# Fitting a helical minibinder to a DUF35 protein

The site on this DUF35 domain-containing protein from Bacillota poses a mixed chemical problem. Its hydrophobic side chains favor burial, whereas nearby charges and exposed backbone groups need water or polar partners. The starting binder presented two helices to this surface.

Target sequence: MQKSIIRGYYEDLEQKKLIGKKCRKCGKITFPPTAICEHCGSREIDAFELSGEGELLFVSHSMAPPPNPRFNKIAPYAYGHVRLQEGVFVQGIITGVGIDPESLLEFYQKCPVKVVPDIIEAEGLSILAFKIK

Starting binder, 70 residues: QSEEDKYLAEQLKEFREMLGWIEAELRNAALNIQRLLGPNSPMTKEAWEAYKAMRERRERVSERIRALEQ

Predicted structure:
Amino acid sequence: MQKSIIRGYYEDLEQKKLIGKKCRKCGKITFPPTAICEHCGSREIDAFELSGEGELLFVSHSMAPPPNPRFNKIAPYAYGHVRLQEGVFVQGIITGVGIDPESLLEFYQKCPVKVVPDIIEAEGLSILAFKIK
Amino acid sequence: QSEEDKYLAEQLKEFREMLGWIEAELRNAALNIQRLLGPNSPMTKEAWEAYKAMRERRERVSERIRALEQ
């Protein structure tokens, strides 16, 4: 009996862990995790812990529907796209960045900048976030 | 319904939800760049890389959905 991958993802974040999957067939990494390899469809995938270290490529104001509706209760926030050192692209809240237009434009133009994980607790949920190193 | 069928249905549901989120994020990225820089302003190399990665993920997830639906 397997448990929901989504539930597992949030449980791992509660433990301050970024757990993705590494495929034994194609060798590629998926994060957030899936139960089958996102790249080739194999079920032969193993849990793989990612550092959460990487480079912020793009940051903006939170304008779209969030991945979880609970994020609406902590809006406004900066939201960004990160290329992890393991080669995986991920999105998350960016902490420590002003959400005014001038701050967002400054960081948009500064990218890439180094980031580290900054998992935050809000609304009964552990939320993937990153802070400027 | 078998344990296998339940597993595949759950995976299909999860990939469909992921696809919806990817589509929303692609729209969000385009709108936010437009607001920061004005219409027709070019994306930075880094923003383009992030956007391209999301488009590639959309295609991969779409392919997983098609494969699971067979």

All structures and binding effects here were computed, and none was measured. Each mutant was compared with the baseline, the best design up to that point. Substitutions always refer to the binder.

## 1. p.Arg35Met, p.Thr44Glu and p.Ala50Ile

Binder Arg35, in helix 1, had no stable contact. In helix 2, Thr44 lay against target Tyr108 and made a backbone hydrogen bond to it, while Ala50 met target Leu57 and His81.

The variant was annotated as strongly affinity-lowering in prediction. Met35 and Glu44 had no steady partners, and Ile50 exchanged target His81 for Phe58. Losing the Tyr108 contact may have contributed.

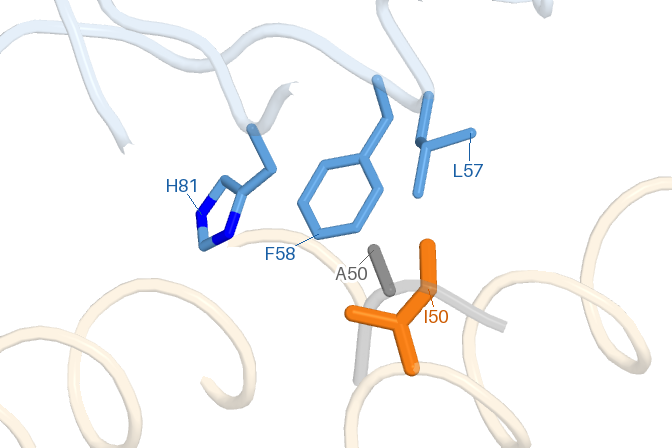
The p.Ala50Ile site with target Leu57, Phe58 and His81, showing the old side chain in gray, the new in orange and the target in blue. In every panel, a dashed line is a polar contact in that particular model; a bond that most other predictions lack is treated as absent in the text.

## 2. p.Phe15Leu, p.Thr44Ala and p.Glu46Met

Binder Phe15 rested on target Thr34 and Ile36, Thr44 on target Tyr108, and Glu46 on target Leu57, Cys111 and Pro112.

The computed reading was a probable large loss in affinity. No reliable binding arrangement emerged, so contacts could not explain it.

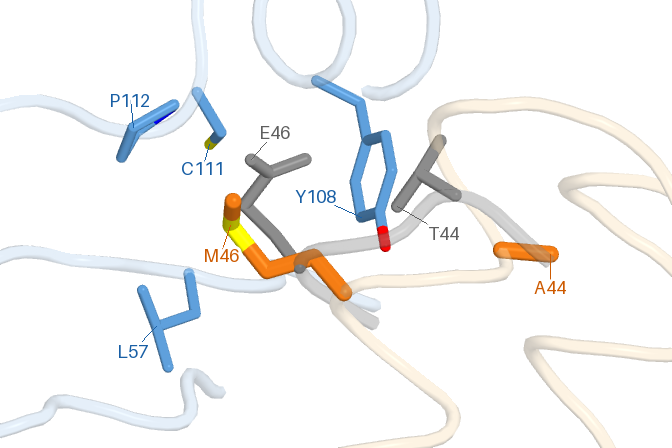
The p.Glu46Met and p.Thr44Ala sites with target Leu57, Tyr108, Cys111 and Pro112.

## 3. p.Asn28Val and p.Thr44Met

Binder Asn28, in helix 1, grazed target His61, Met63 and Ala64. Thr44 held target Tyr108.

Our model estimated that the pair greatly diminished binding. Val28 reached target Tyr79, but Met44 found no stable partner, and binder Asn32 lost its bond to the target's His61 backbone. Every mutant replacing Thr44 had fared badly, implicating it, although it never changed alone.

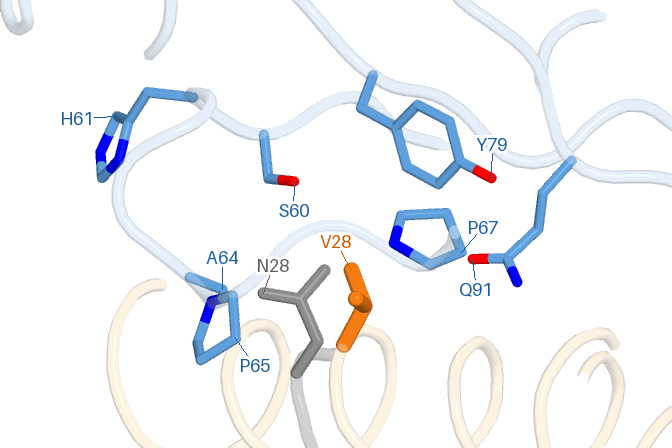
The p.Asn28Val site with target residues including Ser60, His61 and Tyr79.

## 4. p.Glu4Ala, p.Leu36Ile and p.Glu49Val

Binder Glu4 formed a salt bridge with target Arg43, and Glu49 with target Arg83. Leu36, late in helix 1, nestled against target Leu104, Leu105 and Tyr108.

The prediction classed this mutant as affinity-preserving, and the baseline stood. Ile36 kept those hydrophobic partners, and Val49 still touched target Leu57 and Phe89. The salt bridges vanished, perhaps cheaply because water competes for exposed charges.

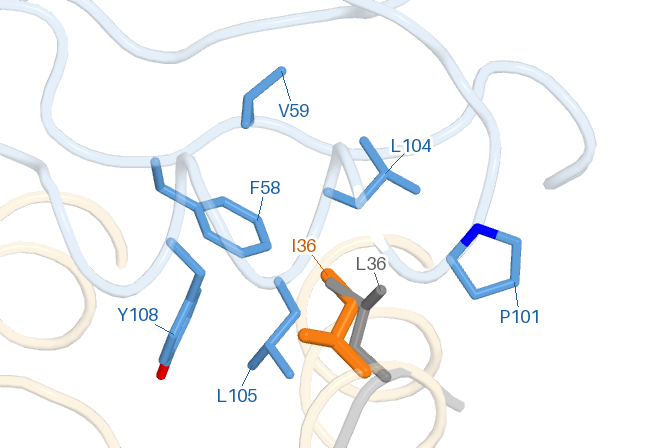
The p.Leu36Ile site with target residues including Leu104, Leu105 and Tyr108.

## 5. p.Asp5Asn, p.Phe15Lys and p.Trp21Phe

Along binder helix 1, Asp5 had no steady contact, Phe15 covered target Thr34 and Ile36, and Trp21 met target Pro67 and Gln91.

The modelled result was a probable gain in affinity, and this mutant became the baseline. Asn5 remained free, Lys15 kept target Ile36, and Phe21 kept target Pro67. Lysine's methylene groups can cover a hydrophobic neighbor, but the contacts did not explain the gain.

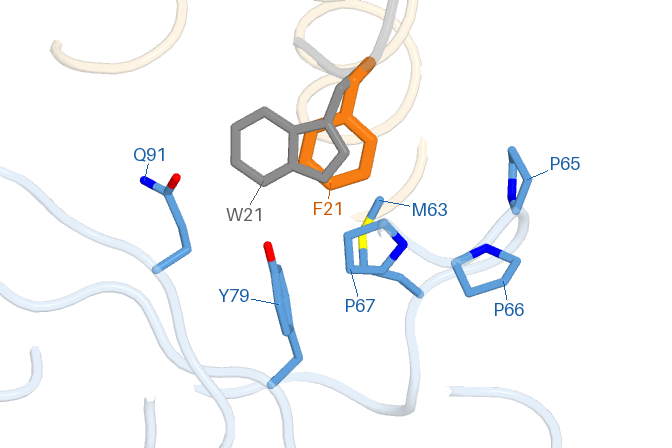
The p.Trp21Phe site with target residues including Pro65, Pro67 and Gln91.

## 6. p.Leu36Phe and p.Arg60Leu

Binder Leu36 contacted target Leu104, Leu105 and Tyr108. Arg60, in helix 2, paired with target Glu38 and leaned on His39.

Our model estimated sharply diminished binding and could not place the binder confidently. A rigid ring might have crowded position 36, or leucine might have suited the target's acidic loop poorly.

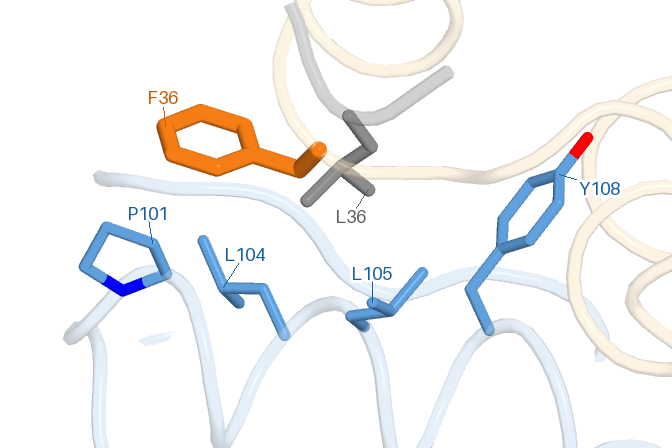
The p.Leu36Phe variant laid onto the earlier design's pose, with target Pro101, Leu104, Leu105 and Tyr108.

## 7. p.Glu4Tyr and p.Ala24Val

In helix 1, binder Glu4 paired with target Arg43, and Ala24 touched target Pro65.

This variant was annotated as likely to preserve predicted affinity and was not adopted. Tyr4 only brushed target Arg43, while Val24 retained the proline contact. The salt bridge again appeared dispensable.

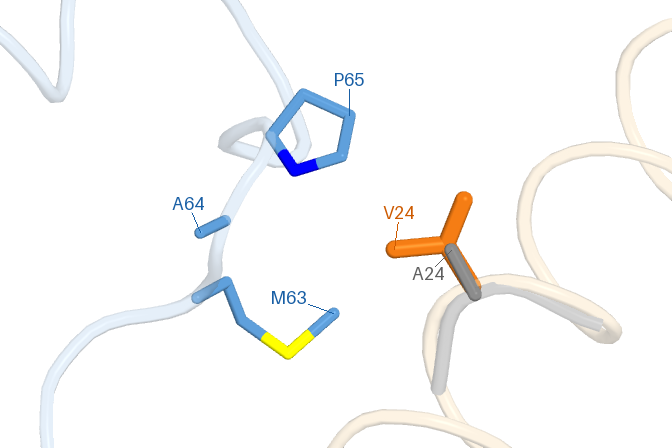
The p.Ala24Val site with target Met63, Ala64 and Pro65.

## 8. p.Leu31Glu and p.Met43Ile

Binder Leu31, in helix 1, lacked a steady partner, and Met43, in helix 2, skimmed target Tyr108.

The computed reading was a probable gain in affinity, so both substitutions entered the baseline. Neither new side chain added contacts. However, binder Asn28 gained a hydrogen bond to target Ser60 and Asn32 met target Phe58, while Leu37 left target Tyr108. The benefit may have been indirect, through how the helices settled.

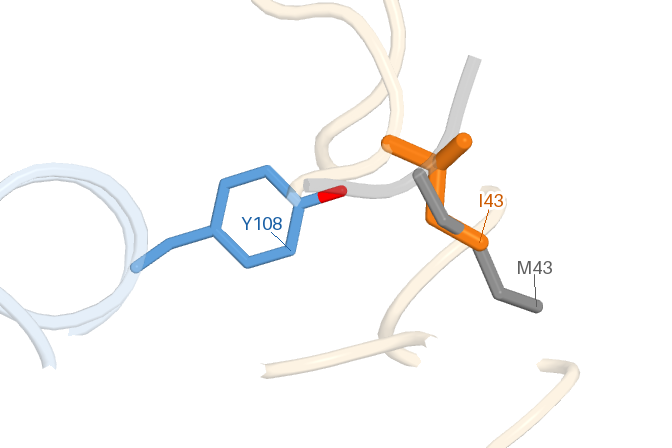
The p.Met43Ile site with target Tyr108.

## 9. p.Asn40Asp and p.Arg60Lys

Binder Asn40, in the loop between the helices, grazed target Gln109. Arg60 engaged target Glu38 and His39.

Our model estimated that the pair boosted binding, and both were carried forward. Asp40 had no stable contact, and Lys60 only skirted its predecessor's partners. The binder shifted, bringing its Asn5, Tyr7 and Leu8 to target Arg43, Gln2 and Ala35, respectively. This reseating, which also cost some contacts, may have underlain the gain.

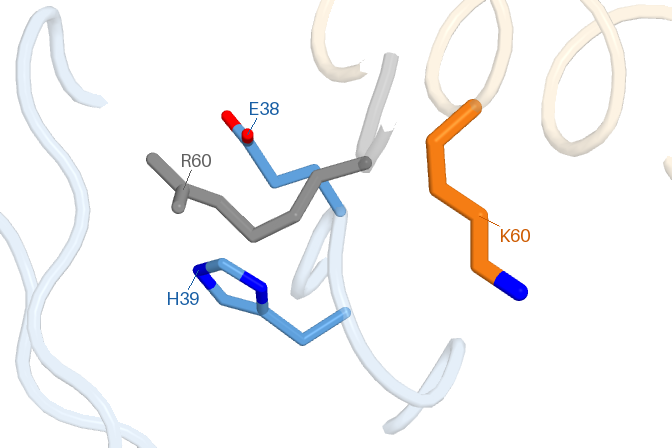
The p.Arg60Lys site with target Glu38 and His39.

## 10. p.Ile22Leu and p.Ala29Ser

Midway along helix 1, binder Ile22 rested against target Gln91, and Ala29 lightly touched target Phe58 and Ser60.

The prediction classed this variant as affinity-preserving, leaving the baseline unchanged. Leu22 grazed target Tyr79 and Gln91, and Ser29 made only glancing contacts. Both substitutions roughly conserved size, which probably made them tolerable.

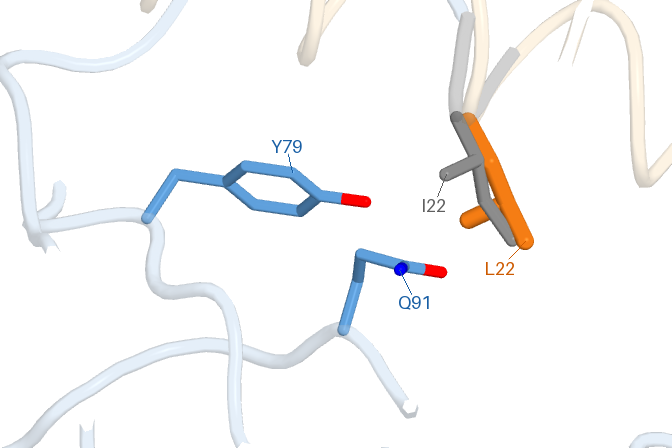
The p.Ile22Leu site with target Tyr79 and Gln91.

## 11. p.Phe21Gln and p.Ala29Leu

Binder Phe21 lay over target Pro67 and Asn68, while Ala29 sat near target Phe58 and Ser60.

The modelled result was a probable loss in affinity, and the pair was dropped. Gln21 scarcely reached target Pro67, and Leu29 pressed against target Phe58 and His81. The binder moved, losing the contacts its Asn5, Tyr7 and Leu8 had gained in mutant 9. Weaker proline coverage or extra bulk at position 29 could have been responsible.

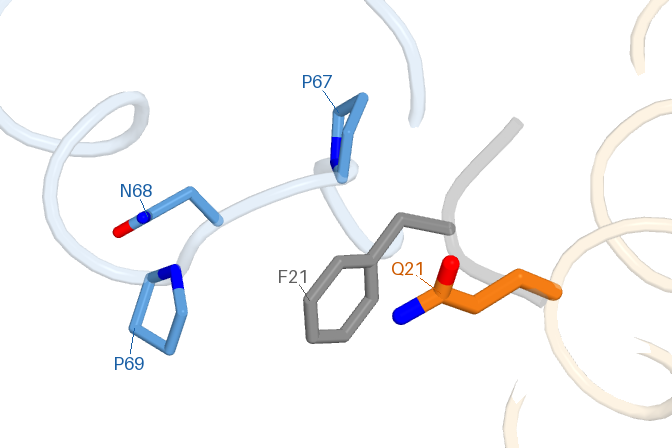
The p.Phe21Gln site with target Pro67, Asn68 and Pro69.

## 12. p.Leu12Ile and p.Ala47Leu

Binder Leu12, in helix 1, spanned target Thr34 and Ile36. Ala47, in helix 2, faced target Phe58.

Our model estimated diminished binding, so the baseline stayed. Ile12 kept only target Ile36, Leu47 still met target Phe58, and binder Leu8 lost target Ala35 and Ile36. Branching near the backbone at position 12, or bulk at 47, may have loosened the fit.

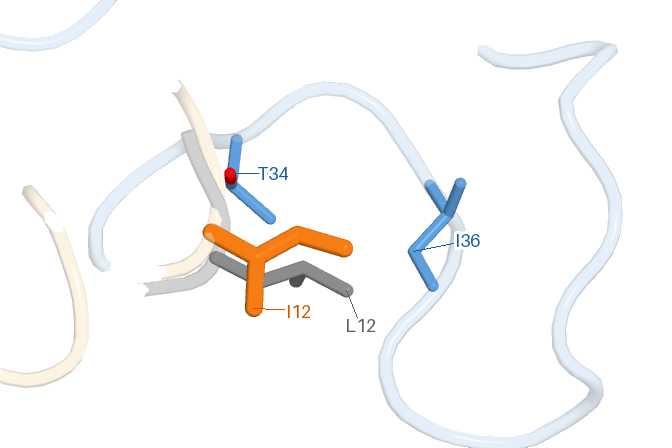
The p.Leu12Ile site with target Thr34 and Ile36.

## 13. p.Glu46Arg and p.Arg57Trp

In helix 2, binder Glu46 lay against target Leu57 and Phe58. Arg57 formed a salt bridge with target Glu38 and a hydrogen bond to the target's Phe31 backbone.

The variant was annotated as affinity-preserving in prediction and was not retained. Arg46 kept the same neighbors despite the charge reversal. Trp57 touched and hydrogen-bonded to target Glu38, its indole NH perhaps compensating for the lost charge.

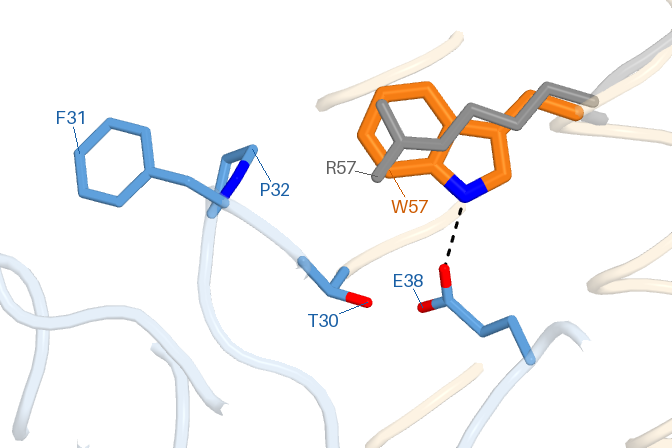
The p.Arg57Trp site with target Thr30, Phe31, Pro32 and Glu38.

## 14. p.Glu14Arg, p.Leu36Tyr and p.Ala47Ser

Binder Glu14 lay along target Ser4, Ile5 and Ile6, hydrogen-bonding to the Ile5 backbone. Leu36 touched target Leu104, and Ala47 target Phe58.

The computed reading was a probable large loss in affinity, with no dependable docking geometry. As in mutant 6, a ring at position 36 accompanied the loss, suggesting crowding, although the other substitutions remained suspects.

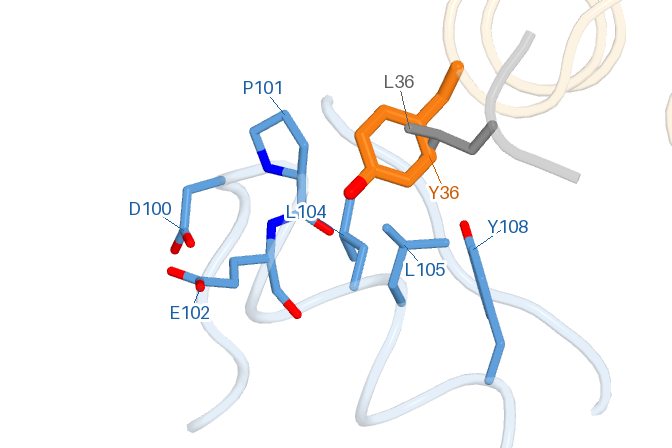
The p.Leu36Tyr variant laid onto the earlier design's pose, with target residues including Leu104, Leu105 and Tyr108.

## 15. p.Glu4Asn and p.Glu46Val

Binder Glu4 paired with target Arg43, and Glu46 contacted target Leu57 and Phe58.

Our model estimated little change in binding, and the baseline held. Asn4 merely brushed target Arg43, while Val46 kept target Phe58. Neither negative charge seemed necessary.

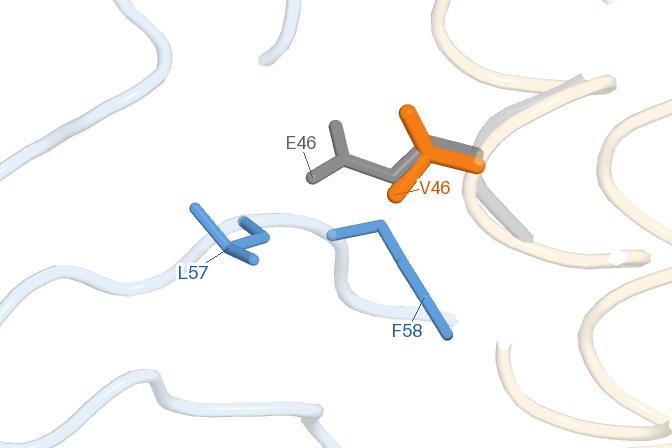
The p.Glu46Val site with target Leu57 and Phe58.

## 16. p.Phe21Ile and p.Ile43Thr

Binder Phe21 covered target Pro67 and Asn68, and Ile43 now rested on target Tyr108.

The prediction classed this mutant as affinity-preserving, and it was not adopted. Ile21 retained both partners, while Thr43 only skimmed target Phe58 and Tyr108. Position 21 apparently could cover the proline without being aromatic.

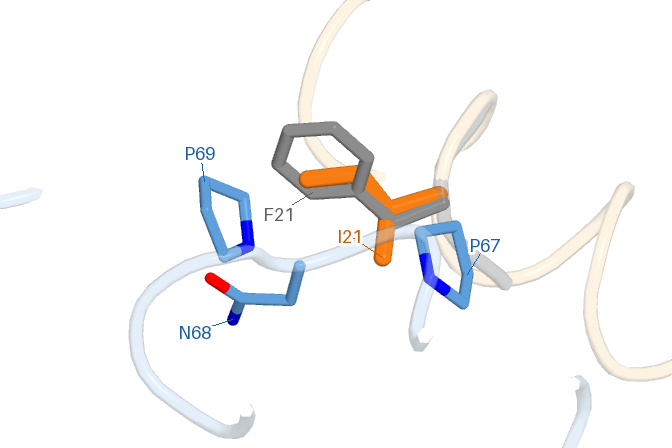
The p.Phe21Ile site with target Pro67, Asn68 and Pro69.

## 17. p.Gln11Lys, p.Leu12Phe and p.Ala24Met

Binder Gln11 touched target Ile5 and Thr34 and hydrogen-bonded to the target's Ala35 backbone. Leu12 met target Thr34 and Ile36, and Ala24 target Pro67.

The modelled result was probably no real difference in affinity, so the baseline remained. Lys11 bonded instead to the target's Lys3 backbone, Phe12 met target Ile36 and Glu38, and Met24 added target Met63. These positions seemed to accommodate larger side chains without benefiting.

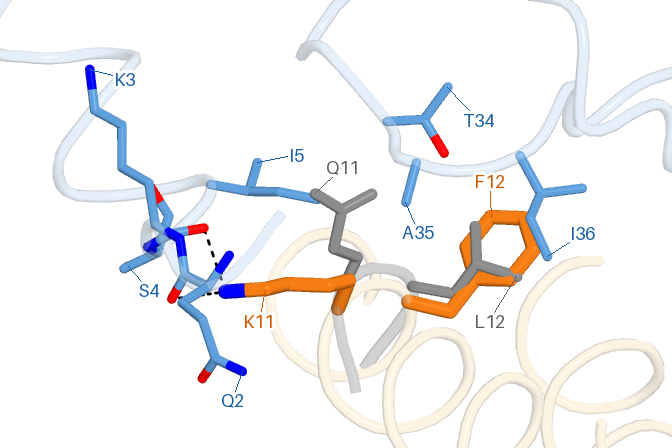
The p.Gln11Lys and p.Leu12Phe sites with target residues including Lys3, Ile5, Ala35 and Ile36.

## What the predictions favored

The best design was mutant 9, with a confidently modelled interface and far better predicted binding than the start. It carried p.Asp5Asn, p.Phe15Lys, p.Trp21Phe, p.Leu31Glu, p.Asn40Asp, p.Met43Ile and p.Arg60Lys.

Final binder: QSEENKYLAEQLKEKREMLGFIEAELRNAAENIQRLLGPDSPITKEAWEAYKAMRERREKVSERIRALEQ

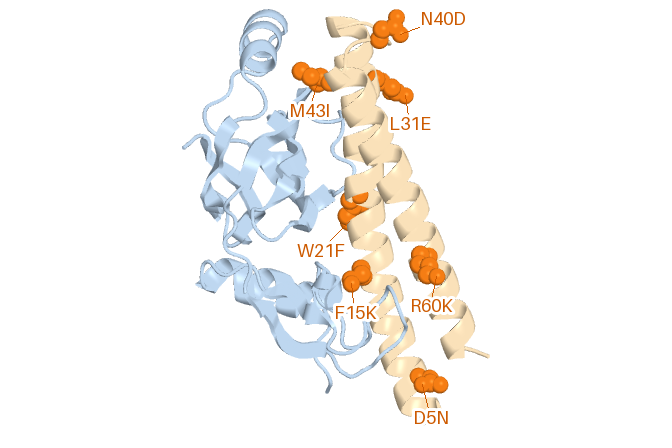
The final complex, with the target pale blue, the binder pale orange and side chains differing from the start as orange spheres.

Because substitutions always came in groups, preferences at single positions remained inferences. Around target Phe58, Leu104 and Tyr108, the predictions favored aliphatic binder residues: Ile33, Leu37, leucine or isoleucine at 36, and small alanines at 47 and 50. They also favored hydrophobic cover for target Pro67, from phenylalanine or isoleucine at 21, and for target Ile36, from binder Leu8 and Leu12.

Polar groups completed the modelled interface. Binder Gln11, Glu14, Glu25, Asn28 and Asn32 hydrogen-bonded to the target backbone, while Lys15 and Arg57 paired with target Glu38. Charge appeared optional at binder positions 4, 46 and 57.

The predictions argued against aromatic rings at binder position 36 and against replacing Thr44, even though that threonine made no steady contact in the final complex. More tentatively, they disfavored leucine at 29 or 47, isoleucine at 12 and glutamine at 21.